Biochemist: The target is a nucleic acid-binding protein from Tremellomycetes.

Target sequence: MFTAARLAPALKASTRAFSTSRVAADVSKLTLVGRLGADPTLRTTKDGKPYYTYIVATQSGPSTRDESGNFVDAPTSWHTVFSFSENQHQSLARLGKGSTVYVEADLEMRESSPINDQVVPPRVLLRQLSLRSITRSKPENEPETAASE

Starting minibinder: GLRARLERAFERFEESGGEDSEEFFIELAEEFLRIIEEEEDVDFAEVFEALDSIFYNYYQYYGGGDDDDEDFFYYFAQAFQIIQAFFARRRRRR

The predicted pose of the binder on its target:
Amino acid sequence: MFTAARLAPALKASTRAFSTSRVAADVSKLTLVGRLGADPTLRTTKDGKPYYTYIVATQSGPSTRDESGNFVDAPTSWHTVFSFSENQHQSLARLGKGSTVYVEADLEMRESSPINDQVVPPRVLLRQLSLRSITRSKPENEPETAASE
Amino acid sequence: GLRARLERAFERFEESGGEDSEEFFIELAEEFLRIIEEEEDVDFAEVFEALDSIFYNYYQYYGGGDDDDEDFFYYFAQAFQIIQAFFARRRRRR
């Protein structure tokens, strides 16, 4: 008989588990193919866990012509992505500004309260799920990669 | 330079004391946008690097404890979105 009474703050059976039986069937995901706008930035949470922040530039469509017949580039959309999964960080460390990447990110949104009766944008977080490089450009301070996984 | 202007604006904002992290980041992002609008030749990568560094330092000072670290990343993402929208508008100059 195991009595795991270590200090068992076991407590909280009062939660309303409206989705505990839900399998991982719901998907909220964004796919990006674009270029890194800067070398990915390595940071550390307060708990000492590493994470990366990076930006991906995408074009919102083909170039068009203005009334004078000149080509006008399609607008660039910028996407800020966070990567918390340490097993993907060696790949990010080898990528620099200008690399073309394929990214799948979890798309999460949270509401924002109005400020001074003005509507503010919702909080949209892109959390990296996977990344592949299509074309690699070296970062300025590429670390030596000794680990084989 | 632009980085120094952004950092000085953050310092002034921090000294005035913000208590609500969400409102603090939104107001700070709007102040940064005013500074960026005064610049004629702004590279978003430079702005991104400055914003990321400033928000990271703020997170290290005020984050943690009982608050969910994830909340701060949502605040970062929202602030970046405010700035990103400005750059999407500007570059379409016919």

Structural biologist: Every structure and every effect on binding here is a computational prediction, not a measurement.

Biochemist: What does Q60F/A88W do to the binder's affinity for the target?

Structural biologist: Nothing meaningful; predicted affinity holds steady, so we keep the starting design. In the binder's third helix, Q60 hydrogen-bonds to the target's T44 backbone and K46, whereas phenylalanine rests against K46, perhaps trading polar contact for comparable packing. Position 88, in the fourth helix, only grazes the target as either alanine or tryptophan.

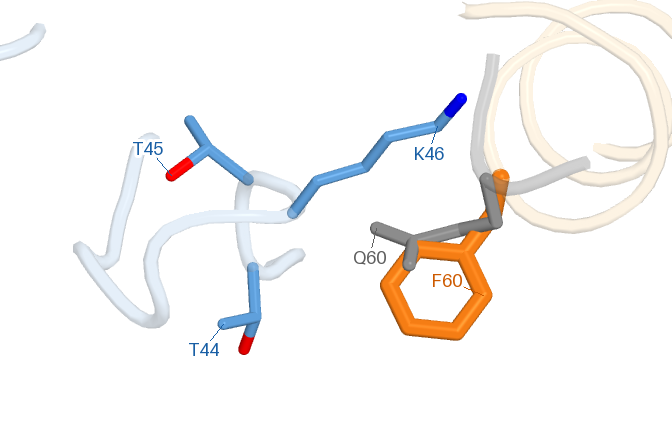
Q60F beside target T44, T45 and K46, with the old side chain gray, the new one orange and target residues blue. The close-ups each come from a single predicted structure, whose polar contacts are dashed; some don't hold up in repeat predictions, and the text doesn't count them.

Biochemist: Is the A45I/F48Q variant going to bind worse?

Structural biologist: Yes, far worse by prediction, and it is dropped. Both sites are in the third helix, where A45 skims target G37, A38 and I55, and F48 lies against target T53, Y54 and I55. The variant has no reliably modelled placement, so its contacts are unknown. Glutamine may be a poor replacement for a nonpolar ring, or branched isoleucine may crowd its site.

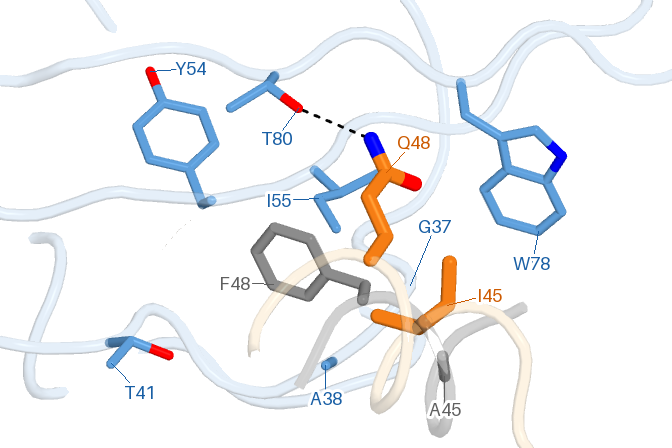
A45I and F48Q near target G37, A38, Y54 and I55.

Biochemist: Is the effect of E70R/A77Y positive, negative, or null?

Structural biologist: Strongly negative in the prediction, so neither stays. In the fourth helix, E70 forms salt bridges with target R110 and R127, despite the nearby negative charge of target E108. Arginine loses those bridges and brings positive charge to a basic patch. Further along, A77 sits against target L125, while tyrosine reaches target T80, V124 and L126 instead. Charge reversal and added bulk are both plausible causes.

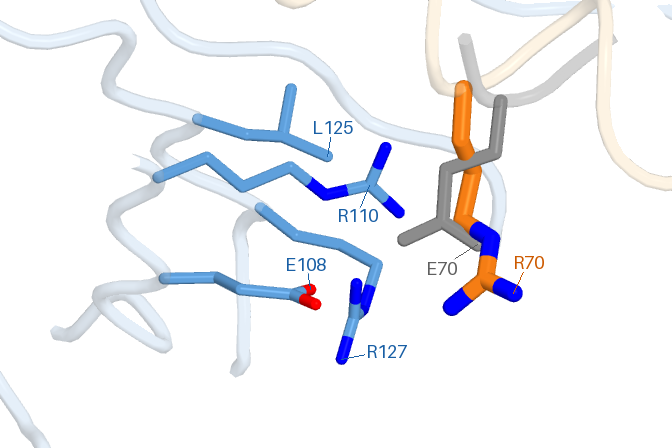
E70R with target E108, R110 and R127.

Biochemist: Can you tell me whether F44Y/R91A damages the interface?

Structural biologist: No, binding likely holds, though with no gain to carry forward. At position 44, in the third helix, tyrosine covers target I55 and W78 just as phenylalanine does, so the ring seems to matter more than the hydroxyl. Position 91, late in the fourth helix, only brushes target P75 before and after.

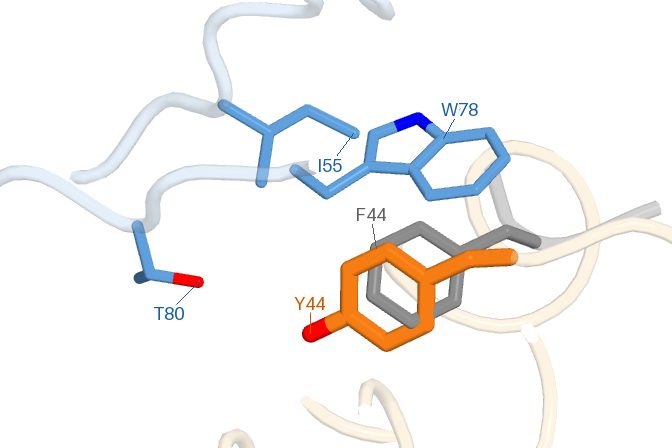
F44Y against target I55 and W78.

Biochemist: What does F44Y/G63Y do to affinity?

Structural biologist: Predicted affinity hardly moves, and the starting design stands. Binder Y44 again keeps its contacts with target I55 and W78. Binder G63, in the loop after the third helix, hydrogen-bonds to target K46 through its backbone. Tyrosine does the same, and its ring finds no steady partner.

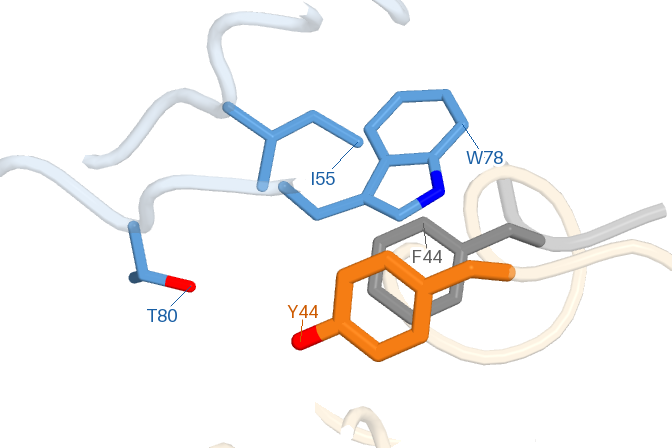
F44Y with target I55, W78 and T80.

Biochemist: Will G63A/Y74F bind worse?

Structural biologist: No, it is predicted to bind better, and becomes the best design so far. In the fourth helix, F74 gives up the tyrosine's hydrogen bond to target E108 but still nestles against target E108, R110, R123 and L125. Perhaps the nonpolar parts of those side chains suit a ring with no hydroxyl to bury. Binder A63 loses its backbone bond to target K46, while binder Y59 gains one, and binder E70 and R91 add packing on target R110 and V72, respectively. This round cannot divide the credit.

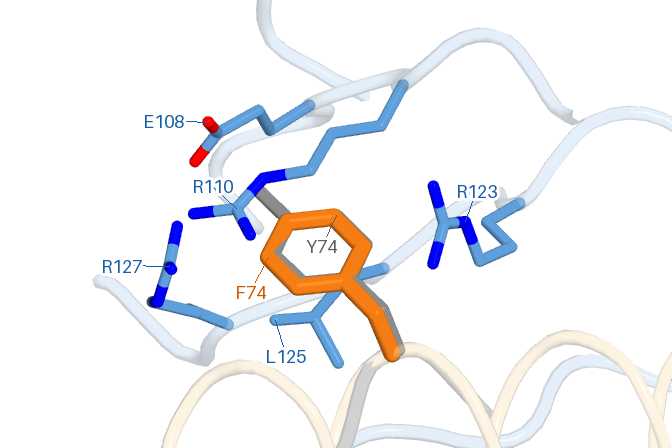
Y74F among target E108, R110, R123 and L125.

Biochemist: Is F74K/A77M positive, negative, or null?

Structural biologist: Negative, with a large predicted loss, and we discard it. No dependable bound arrangement emerges, so I can only reason from the old contacts. Lysine removes the binder's ring from between target R110 and R123 and adds a like charge. Methionine asks for more room where binder A77 meets target L125. Either could be responsible.

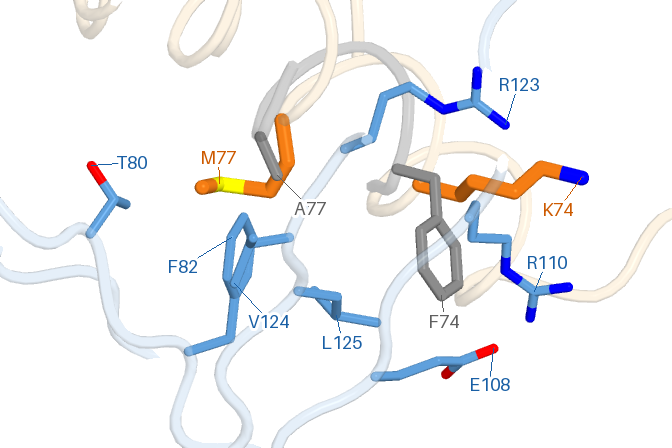
F74K and A77M near target R110, R123 and L125.

Biochemist: Does F48Y/R91A damage the interface?

Structural biologist: No, predicted binding is about level, and neither is adopted. Binder Y48 keeps the phenylalanine's packing on target Y54 and I55 and adds hydrogen bonds to target T53 and the Y54 backbone. Those bonds may merely repay the cost of taking a hydroxyl out of water. Binder A91 gives up the arginine's contacts with target V72 and P75.

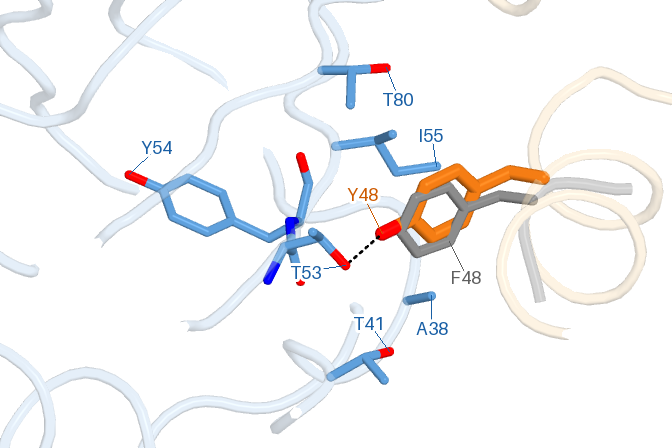
F48Y beside target T53, Y54 and I55.

Biochemist: What happens to affinity with A63G/R91A?

Structural biologist: Nothing much in the prediction, so the best design so far is unchanged. Restoring the binder's glycine recovers its backbone bond to target K46, while binder Y59 loses its own. A91 again lets go of target V72 and P75. That hints that the earlier gain owes more to binder F74 than to A63, although the second substitution clouds the comparison.

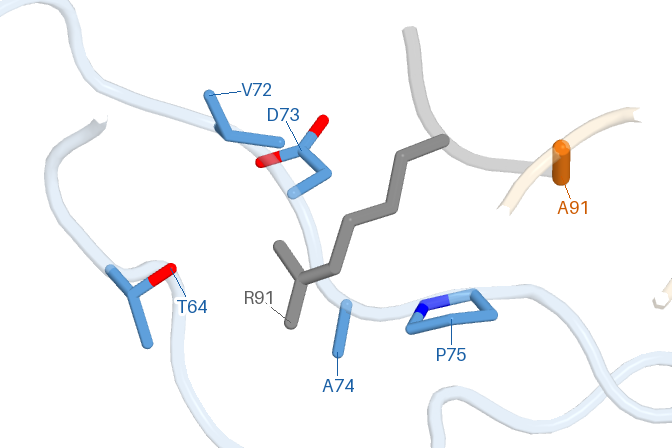
R91A near target V72 and P75.

Biochemist: Is Y62W/Q84R going to bind worse?

Structural biologist: Yes, worse by prediction, and it is set aside. In the binder's loop, Y62 scarcely reaches target K46, whereas W62 makes a backbone hydrogen bond to it. In the fourth helix, Q84 lies against target W78 and hydrogen-bonds to its backbone and to target T80. Arginine keeps the W78 contacts but loses T80, so the shorter, neutral amide may fit better. Binder Q60 also loses its bond to target T44, and the cause remains uncertain.

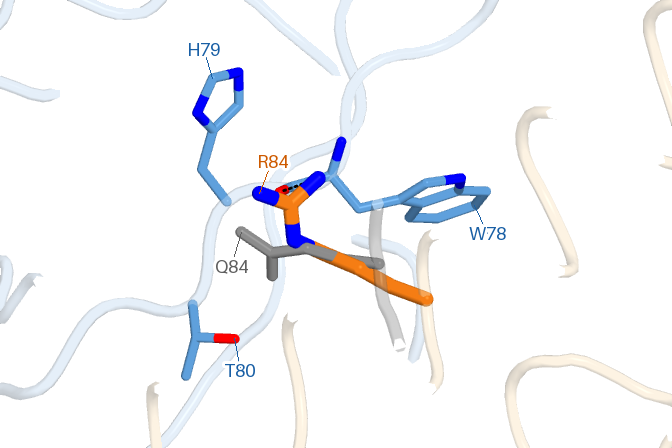
Q84R with target W78, H79 and T80.

Biochemist: Is the effect of A45P/R91A positive, negative, or null?

Structural biologist: Positive in the prediction, making this the best design so far. Where binder A45 only skims the surface, proline's compact ring settles against target G37, I55 and W78. Binder F48 shifts its packing from target Y54 to T80, and binder Q84 gains a bond to that threonine's backbone. A91 retains just a glancing contact with target P75. Since R91A brings no gain in its other pairings, proline is the likelier contributor, though it is not tested alone.

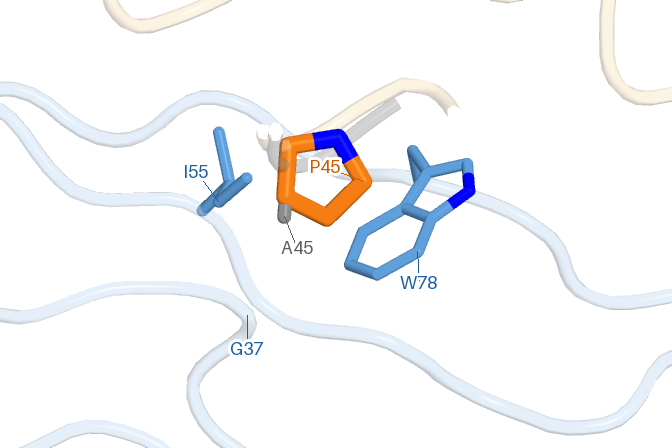
A45P with target G37, I55 and W78.

Biochemist: Would E49Q/Q60M damage the interface?

Structural biologist: No, binding likely holds, and we keep neither. In the third helix, Q49 comes to rest on target A38, which the glutamate hardly reaches. Binder M60 exchanges the hydrogen bond to target T44's backbone for packing on target K46. As with phenylalanine there, the exchange appears roughly even.

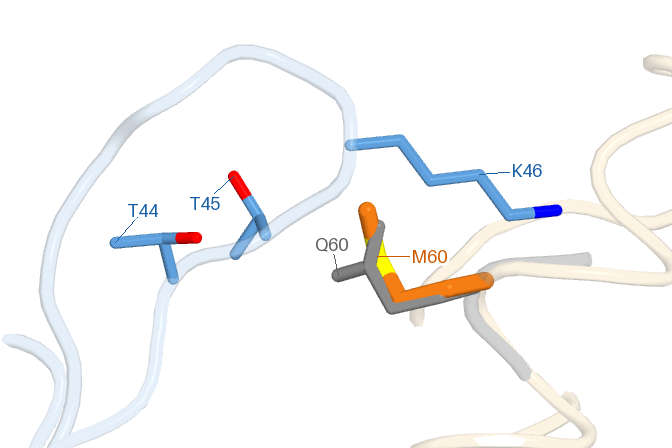
Q60M near target T44, T45 and K46.

Biochemist: What does D52E/F76K do to affinity?

Structural biologist: It lowers predicted affinity sharply, so both are rejected. In the third helix, E52 preserves the aspartate's salt bridge to target R43 and adds contact with target T53. In the fourth, K76 presses against target F82, which F76 only grazes. Elsewhere, binder E22 loses its salt bridge to target R123, and binder Y56 its bond to target T44's backbone. The local contacts don't explain the loss; a charge beside an aromatic ring may be costly, or F76 may support the binder's own fold.

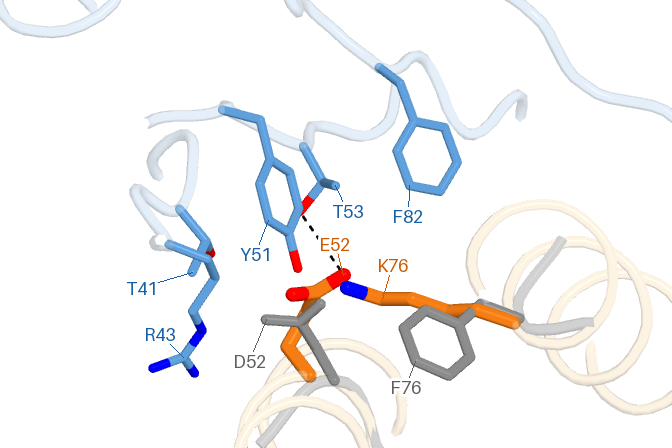
D52E and F76K with target R43, T53 and F82.

Biochemist: Will the F44W/Q84I variant bind worse?

Structural biologist: Yes, much worse in the model, and it goes no further. Binder W44 still meets target W78 but loses I55, so a larger ring does not mean better coverage. Binder I84 also touches target W78, but its hydrocarbon side chain cannot replace glutamine's hydrogen bonds to target W78 and T80. Binder Q81 loses its bond to target V124's backbone too. Both substitutions disturb the same patch, and their shares can't be separated.

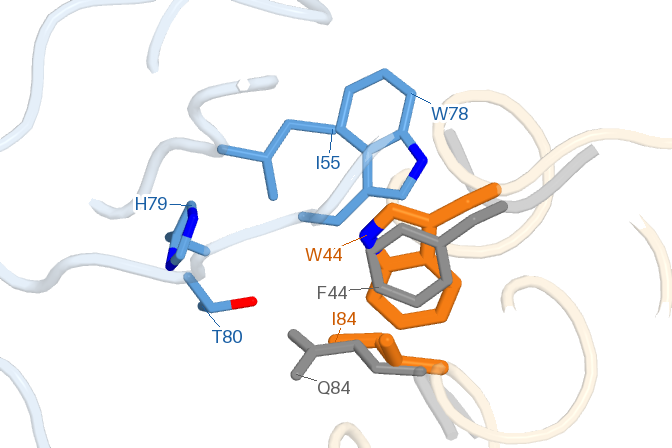
F44W and Q84I around target I55, W78 and T80.

Biochemist: And R8E/F80L: positive, negative, or null?

Structural biologist: Null, as predicted binding goes, so neither is retained. Position 8, in the binder's first helix, has no lasting target contact with either charge. In the fourth helix, leucine takes over phenylalanine's packing on target T80. A few other contacts slip, including binder A77's with target L125, but a smaller nonpolar side chain seems adequate here.

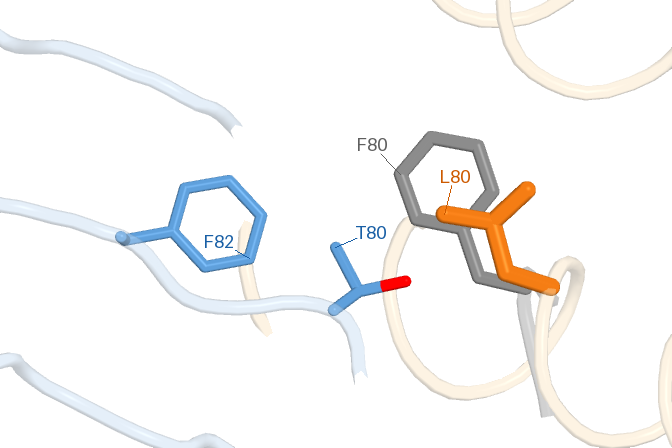
F80L beside target T80 and F82.

Biochemist: Can you tell me whether F44I/Q78D damages the interface?

Structural biologist: Yes, binding likely suffers badly, and we leave both out. Binder I44 keeps target W78 but loses I55, as tryptophan does. In the fourth helix, Q78 hydrogen-bonds to target S112 and the P121 backbone. Aspartate stays against target R123 but makes neither bond, plausibly because it is shorter and cannot donate a hydrogen to a backbone carbonyl. Binder Q81's bond to target V124 also disappears. Either substitution could drive the loss.

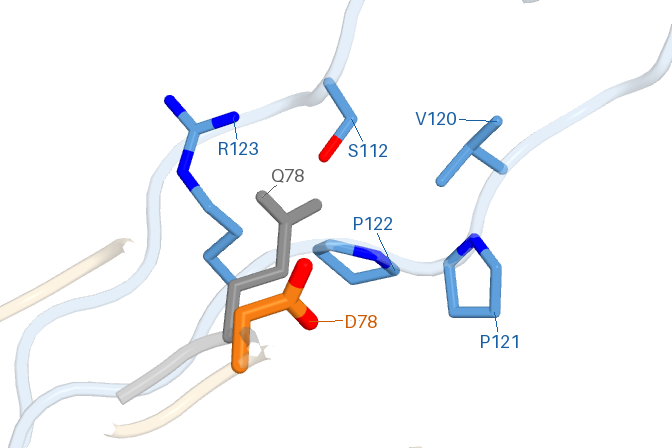
Q78D with target S112, P121 and R123.

Biochemist: What does E22D/F48Y do to affinity?

Structural biologist: Predicted affinity stays about the same, and neither is carried forward. In the second helix, the shorter D22 keeps the salt bridge to target R123 but loses the hydrogen bond to target S112. Binder Y48 hydrogen-bonds to target T53 and remains on I55, while losing contact with target T80. These exchanges seem to be tolerated without adding anything.

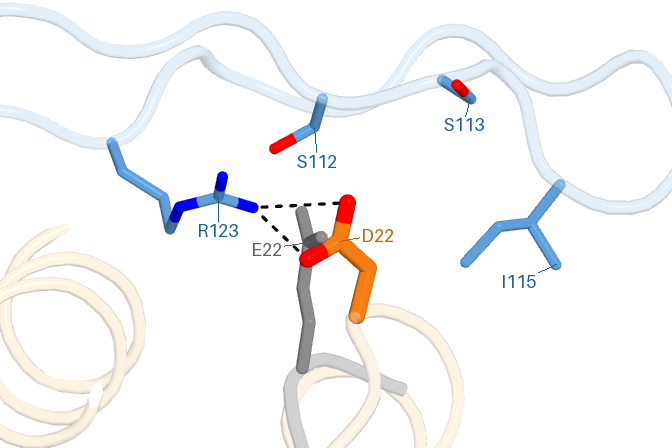
E22D near target S112 and R123.

Biochemist: Which design comes out best overall?

Structural biologist: The one carrying A45P/G63A/Y74F/R91A. It is predicted to bind better than the starting design, with a confidently modelled interface.

Final sequence: GLRARLERAFERFEESGGEDSEEFFIELAEEFLRIIEEEEDVDFPEVFEALDSIFYNYYQYYAGGDDDDEDFFFYFAQAFQIIQAFFARRARRR

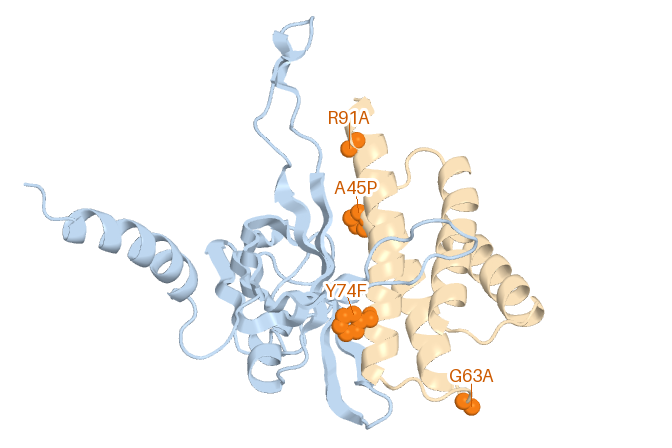
The whole final complex, with the target pale blue, the binder pale orange and side chains that differ from the start as orange spheres.

Biochemist: So what does this target want from a binder?

Structural biologist: The predictions favor nonpolar side chains of the right size on the binder's third and fourth helices, although paired substitutions make each preference an inference. Phenylalanine or tyrosine suits binder positions 44 and 48, over target I55, with a compact proline at 45. The best design also has phenylalanine at 74, among target R110, R123 and L125, and a small alanine at 77. Binder Y56, Y59 and F73 add broad contact but are never varied.

Around that packing, the predictions favor acidic residues at binder positions 22, 52 and 70, facing target R123, R43 and the R110/R127 pair, respectively. They also favor keeping binder Q78 and Q84, whose amides bond to the target's backbone and hydroxyls. Binder positions 8, 49, 60, 63, 80, 88 and 91 appear more forgiving.

The changes to avoid, judging from the pairs predicted to lose binding, are positive charge at binder positions 70, 74, 76 or 84, extra bulk at 77, loss of the ring at 48 or the amides at 78 and 84, and side chains at 44 that give up target I55.